How does a nanobody grip a surface that mixes greasy side chains with scattered charges? The target, a putative fimbrial usher from Klebsiella pneumoniae, offers a patch of strands and loops where a binder must cover hydrophobic groups while satisfying the polar ones beside them. Every effect described here rests on a computer's assessment of a predicted interface, so neither structures nor outcomes are measured.

Target sequence: MSNFWGAVHPTRGAIVRAEYKTAIGHRVLMTLTRPGGKPVPFGAMASLLKSEENASIVGDGGEVLLSGLPQKGTLQVKWGNGQGQETTCRADYIAHKSAGASGLWNATSVCQ

Starting nanobody: QVQLQESGGGLVQAGGSLRLSCAASRSDYRLVQMNWYRQPPGMQRELVATIFGFAKPSYADSVKGRFTISRDRARNTVYLQMNSLKPEDTGVYYCNAFLESPRTGTIRSYWGQGTQVTVSS

Numbering is sequential along each chain, not by an antibody scheme. Mutations are always in the binder, and each variant is compared with the incumbent, the best design so far.

## Variant 1: F52L, T106I

Binder Phe52 in CDR2 rests on target Val64 and Leu65, and Thr106 in CDR3 lies against target Glu53. What happens when both become aliphatic?

Result: Predicted binding is about unchanged, and the incumbent stays. Leu52 keeps only the Leu65 contact, while Ile106 still meets Glu53. The ring at 52 seems dispensable.

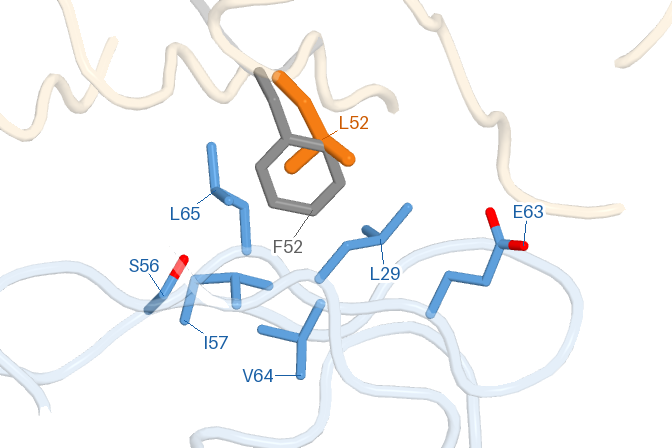
F52L near target Val64 and Leu65, with the old side chain gray, the new one orange and target residues blue. These views use one predicted model apiece and draw its polar contacts as dashes; the text counts only contacts that most of the models share.

## Variant 2: N35F, F52V

Binder Asn35 in CDR1 touches target Ile57. Can it grow into a ring while Phe52, on target Val64 and Leu65, shrinks?

Result: This variant is expected to be a much weaker binder and is dropped. No reliable pose emerges. Crowding at 35 is plausible, though neither mutation is tested alone.

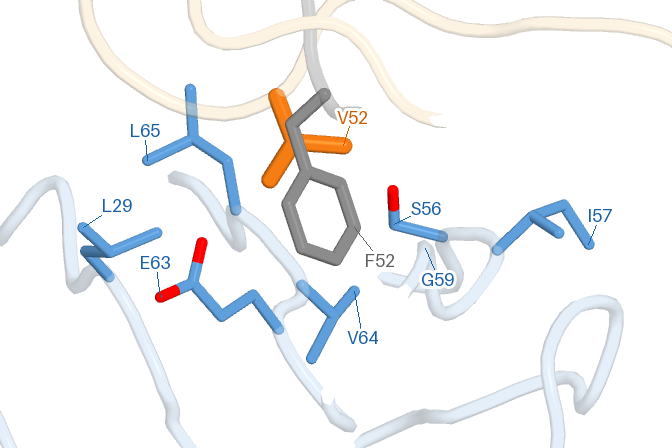
F52V near target Val64 and Leu65.

## Variant 3: Q33W, F98Y

Binder Gln33 in CDR1 hydrogen-bonds to target Ser56 and the Ile57 backbone. Phe98 in CDR3 covers target Ala55, Ser56 and Ile57. Is there room for larger side chains?

Result: A much weaker binder is expected, with no dependable pose, so the incumbent holds. Tryptophan probably cannot reproduce glutamine's hydrogen bonds, although the pairing leaves the cause uncertain.

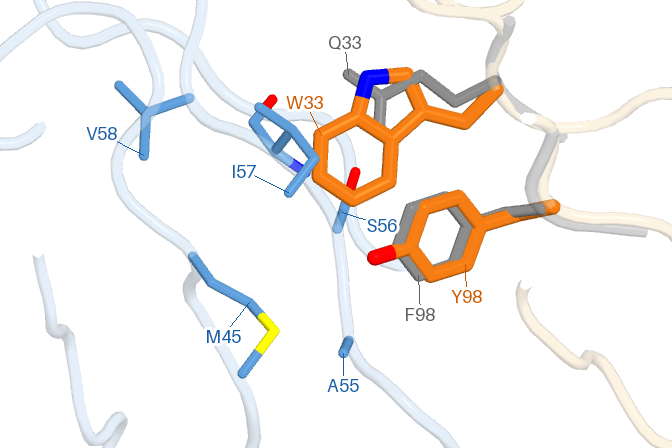
Q33W and F98Y laid onto the earlier pose, near target Ala55, Ser56 and Ile57.

## Variant 4: Y59R, F98L

Binder Tyr59 in CDR2 only grazes target Phe42 and Asp60, whereas Phe98 spans target residues 55 to 57. What if both rings go?

Result: Expected binding stays much the same, and the incumbent remains. Arg59 is still peripheral, and Leu98 reaches only Ser56. The pose shifts, costing Gln33 its bond to Ser56, but new contacts between binder Ile107 and target Asn54 may compensate.

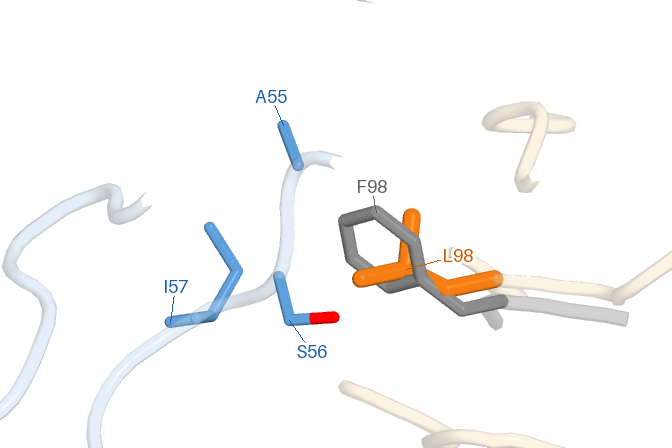
F98L near target Ala55, Ser56 and Ile57.

## Variant 5: K56F, T106D

Binder Lys56 in CDR2 has no lasting target contact, while Thr106 leans on target Glu53. How do a ring and an acid fare here?

Result: The variant is expected to be a weaker binder and is set aside. Phe56 finds no partner, and Asp106 puts negative charge beside Glu53. Repulsion may explain the shifted pose, which loses contacts with target Gly43 and Leu65.

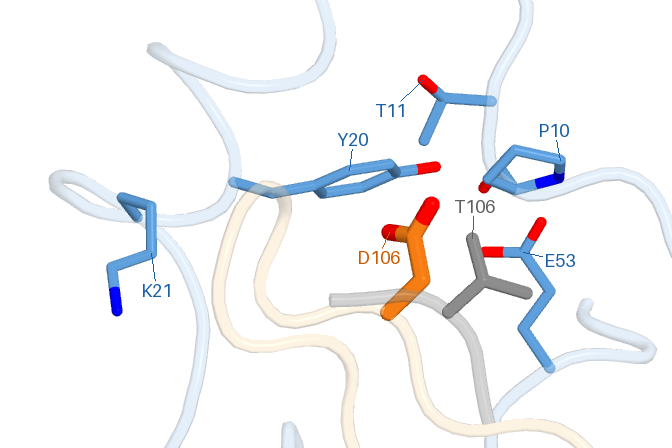
T106D near target Glu53.

## Variant 6: Y59K

Binder Tyr59 skims target Phe42 and Asp60. What does a lone lysine substitution do?

Result: Weaker binding is expected, so Tyr59 stays. The pose moves, and lysine merely brushes the same residues without forming a salt bridge. The contacts do not explain the decline.

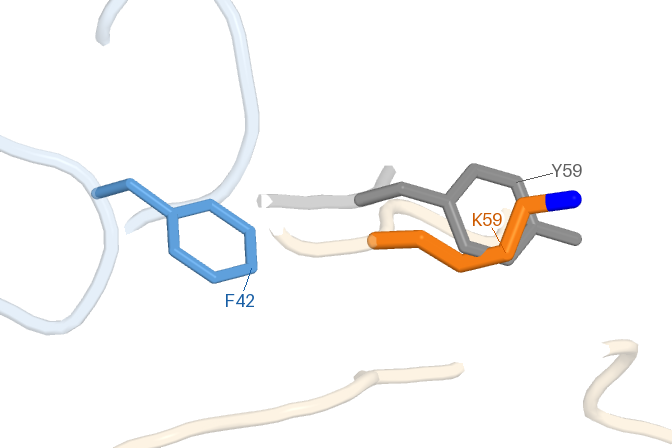
Y59K near target Phe42.

## Variant 7: I107T

Binder Ile107 in CDR3 makes only glancing contact with target Glu53 and Ser67. Does a smaller, polar residue matter here?

Result: This is expected to be a stronger binder, and it becomes the incumbent. Thr107 touches those residues and target Asn54 lightly, while the pose adjusts and binder Arg108 settles against Glu53. Threonine probably suits these polar surroundings better.

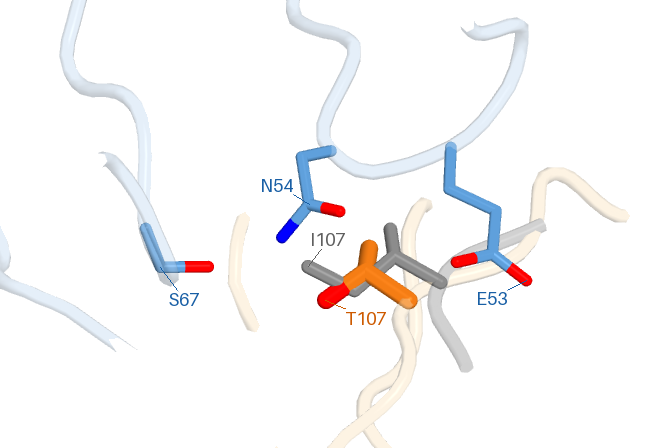
I107T near target Glu53, Asn54 and Ser67.

## Variant 8: Y29S, F52S

Binder Tyr29 in CDR1 makes no consistent contact, and Phe52 still lies on target Val64 and Leu65. What follows when both become serine?

Result: A stronger binder is expected, and both mutations are carried forward. Ser29 stays clear of the target, and Ser52 retains Leu65. Binder Thr107 gains a backbone-to-backbone hydrogen bond with target Glu53, although Arg108 loses its packing there. Less bulk may let the loops settle, but neither serine can be credited alone.

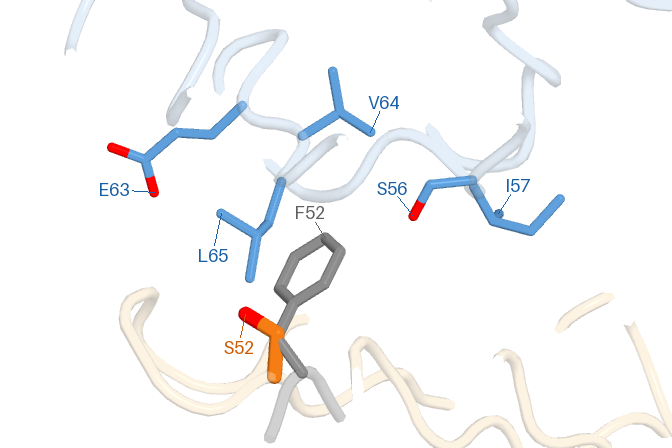
F52S near target Val64 and Leu65.

## Variant 9: S58D, T107D

Binder Ser58 in CDR2 nestles against target Phe42, Gly59 and Asp60, hydrogen-bonding to the Asp60 backbone. Thr107 bonds to the target Glu53 backbone. Can aspartates take over?

Result: The variant is expected to be a far weaker binder and is discarded, lacking any trustworthy pose. Each aspartate would sit near a target acid, making repulsion a likely cause.

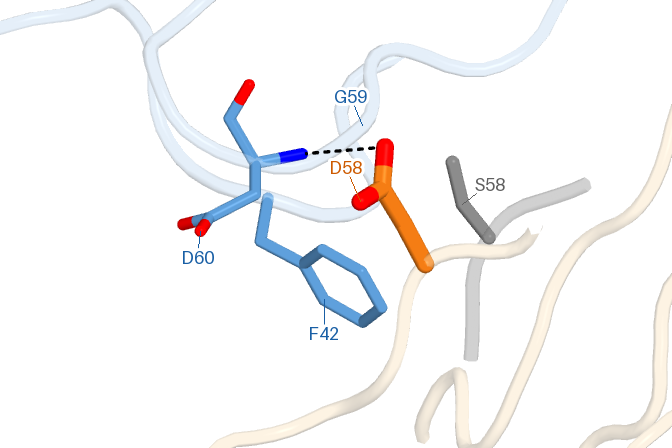
S58D near target Phe42, Gly59 and Asp60.

## Variant 10: R103V, T107Y

Binder Arg103 in CDR3 has no stable partner, and Thr107 holds its backbone bond to target Glu53. What do valine and tyrosine bring?

Result: The expectation is a weaker binder, so the incumbent stands. Val103 grazes target Arg17. Tyr107 contacts target Asn54, Ala55 and Ser67, hydrogen-bonding to the last. However, the pose shifts, the Glu53 bond disappears and binder Phe98 leaves target Ser56, suggesting that the ring disturbs its neighbours.

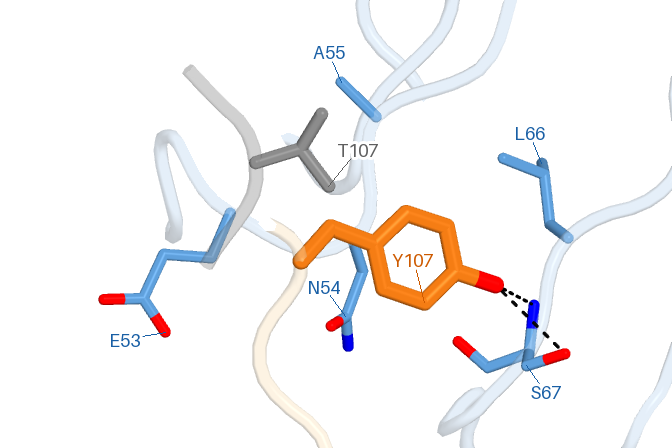
T107Y near target Asn54, Ala55 and Ser67.

## Variant 11: A55L, F98Y

Binder Ala55 in CDR2 hardly reaches target Leu29 and Glu63, while Phe98 sits over target residues 55 to 57. What comes of enlarging both?

Result: The pair is expected to give a stronger binder and joins the incumbent. Leu55 presses against target Leu29, Glu63 and Val64, and Tyr98 keeps the old ring's contacts. Leucine plausibly fills spare hydrophobic space, though its effect is not isolated. Tyrosine's acceptance here points to Q33W as the trouble in variant 3.

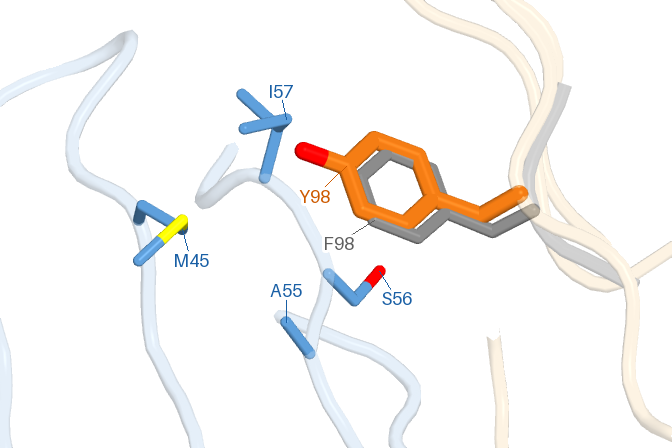
F98Y near target Ala55, Ser56 and Ile57.

## Variant 12: S52R, T107V

Binder Ser52 now just brushes target Leu65. Thr107 bonds to the target Glu53 backbone and touches Asn54. How do arginine and valine compare?

Result: This variant is expected to be a weaker binder and is not kept. Arg52 hydrogen-bonds to the target Glu63 backbone, and the backbone bond at 107 moves to Asn54. Binder Leu55 loses target Val64, and binder Glu100 loses target Ser67, perhaps outweighing the new bond.

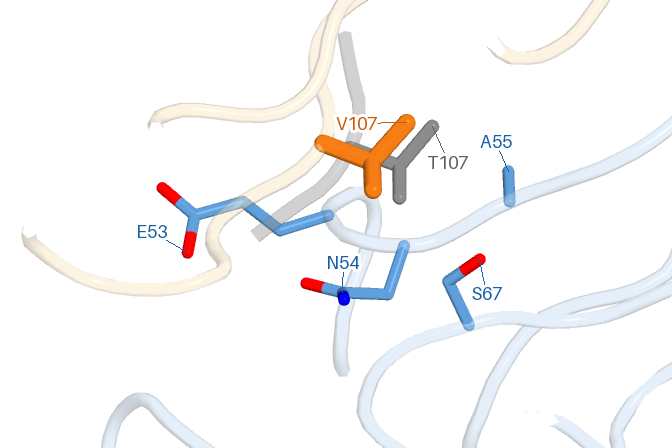
T107V near target Glu53 and Asn54.

## Variant 13: Y98D

Binder Tyr98 lies across target Ala55, Ser56 and Ile57. Can a short acid serve instead?

Result: Binding is expected to be much weaker, so tyrosine stays. In a shifted pose, Asp98 scarcely reaches Ala55 and Ser56. This strand probably needs nonpolar cover, which phenylalanine, tyrosine and, in part, leucine supply.

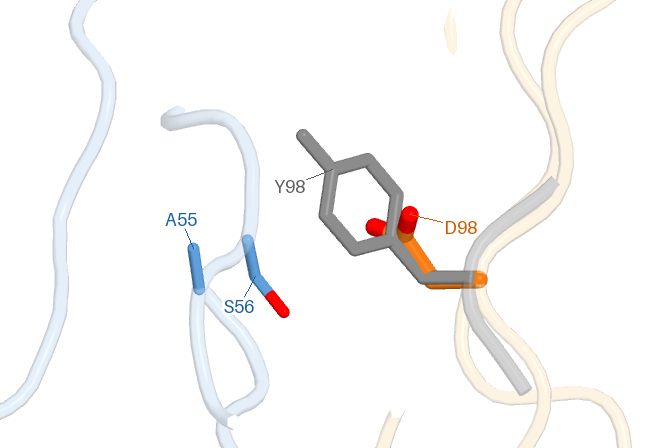
Y98D near target Ala55 and Ser56, with the old binder laid onto the new pose.

## Variant 14: F54G, T106I

Binder Phe54 in CDR2 contacts target Arg27, Leu65 and Leu104, and Thr106 meets target Glu53. What happens with glycine and isoleucine?

Result: Expected binding hardly changes, leaving the incumbent in place. Gly54 loses the ring's contacts, and Ile106 still touches Glu53. Binder Thr107 and Arg108 lose their bonds to Glu53, but Thr107 bonds to target Asn54, and binder Val32 and Ser52 engage target Ser67 and Leu65, respectively. These gains may offset the losses.

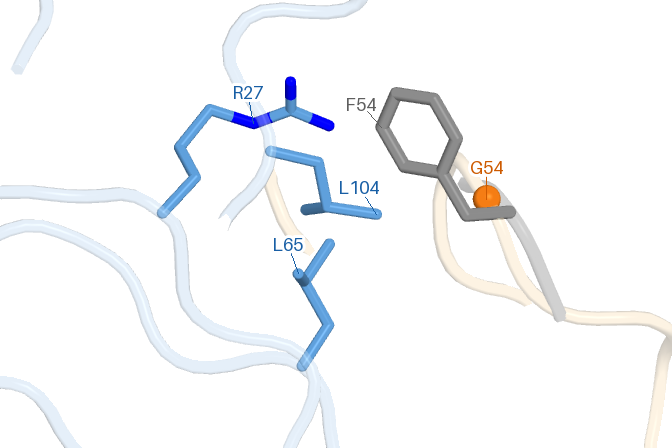
F54G near target Arg27, Leu65 and Leu104.

## Variant 15: N35Y, S58D

Binder Asn35 now only skims target Ile57, while Ser58 still bonds to the target Asp60 backbone. Will a ring and an acid fit?

Result: A much weaker binder is expected, with no credible pose, and the incumbent remains. Crowding at 35 and repulsion at 58 would echo variants 2 and 9, but cannot be separated.

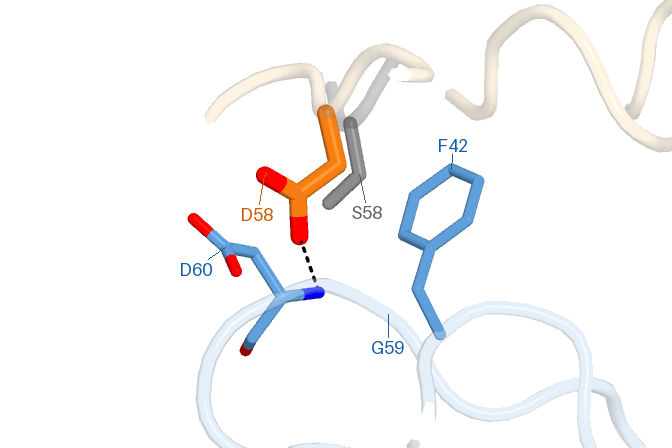
S58D near target Phe42, Gly59 and Asp60.

## Variant 16: T106H, T107Y

Binder Thr106 and Thr107 lie along target Glu53, with Thr107 also touching Asn54. What do adjacent rings do here?

Result: The variant is expected to be a much weaker binder and is rejected. His106 adds a hydrogen bond to Asn54, and Tyr107 reaches target Ala55 and Ser67 while keeping its backbone bond. Yet binder Arg108 loses its salt bridge to Glu53. That loss alone seems insufficient, given variant 14, so crowding may contribute.

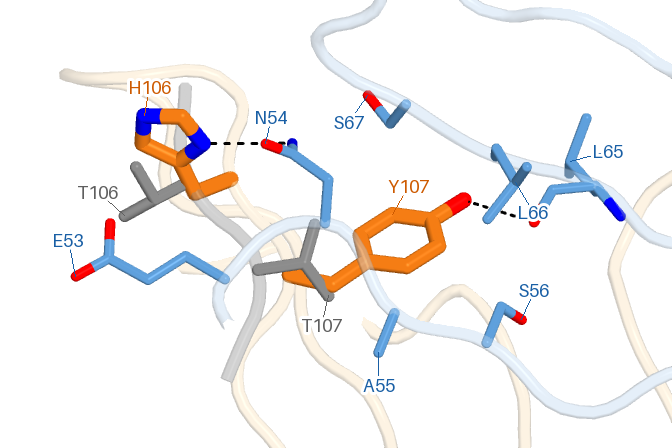
T106H and T107Y near target Glu53, Asn54, Ala55 and Ser67.

## What the target asks of a binder

The best design is variant 11, carrying Y29S, F52S, A55L, F98Y and I107T. Its interface is confidently predicted, and it is expected to be a much stronger binder than the start.

Final nanobody: QVQLQESGGGLVQAGGSLRLSCAASRSDSRLVQMNWYRQPPGMQRELVATISGFLKPSYADSVKGRFTISRDRARNTVYLQMNSLKPEDTGVYYCNAYLESPRTGTTRSYWGQGTQVTVSS

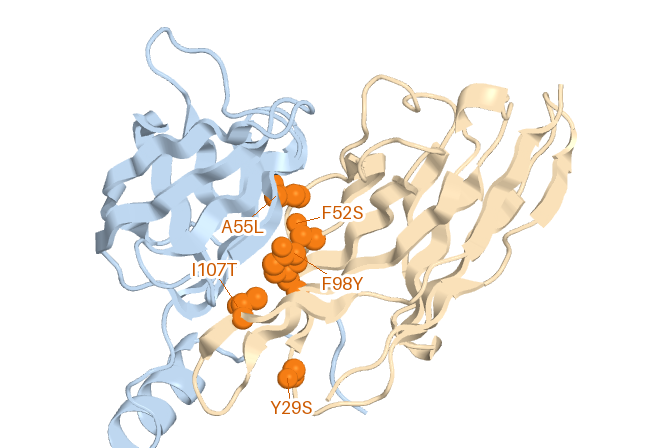
The final complex, with the target pale blue, the binder pale orange and side chains that differ from the start as orange spheres.

The predictions favor covering target Ala55 to Ile57 with an aromatic at binder position 98, alongside hydrogen bonds from Gln33. They favor leucine at 55 against target Leu29 and Val64, and a small residue at 52. Binder Phe54 makes hydrophobic contacts but appears replaceable.

Near target Phe42 and Asp60, the favored design keeps binder Ser58, with Leu47 and Ala60 against the ring and Lys64 pairing with the acid. Along target Glu53 and Asn54, it uses compact threonines at 106 and 107 and a salt bridge from Arg108.

The predictions disfavor aspartate at 98 and lysine at 59. On the less certain evidence of paired mutations, they also disfavor acids at 58, 106 and 107, and bulky rings at 33, 35 and 107, even where a ring adds contacts.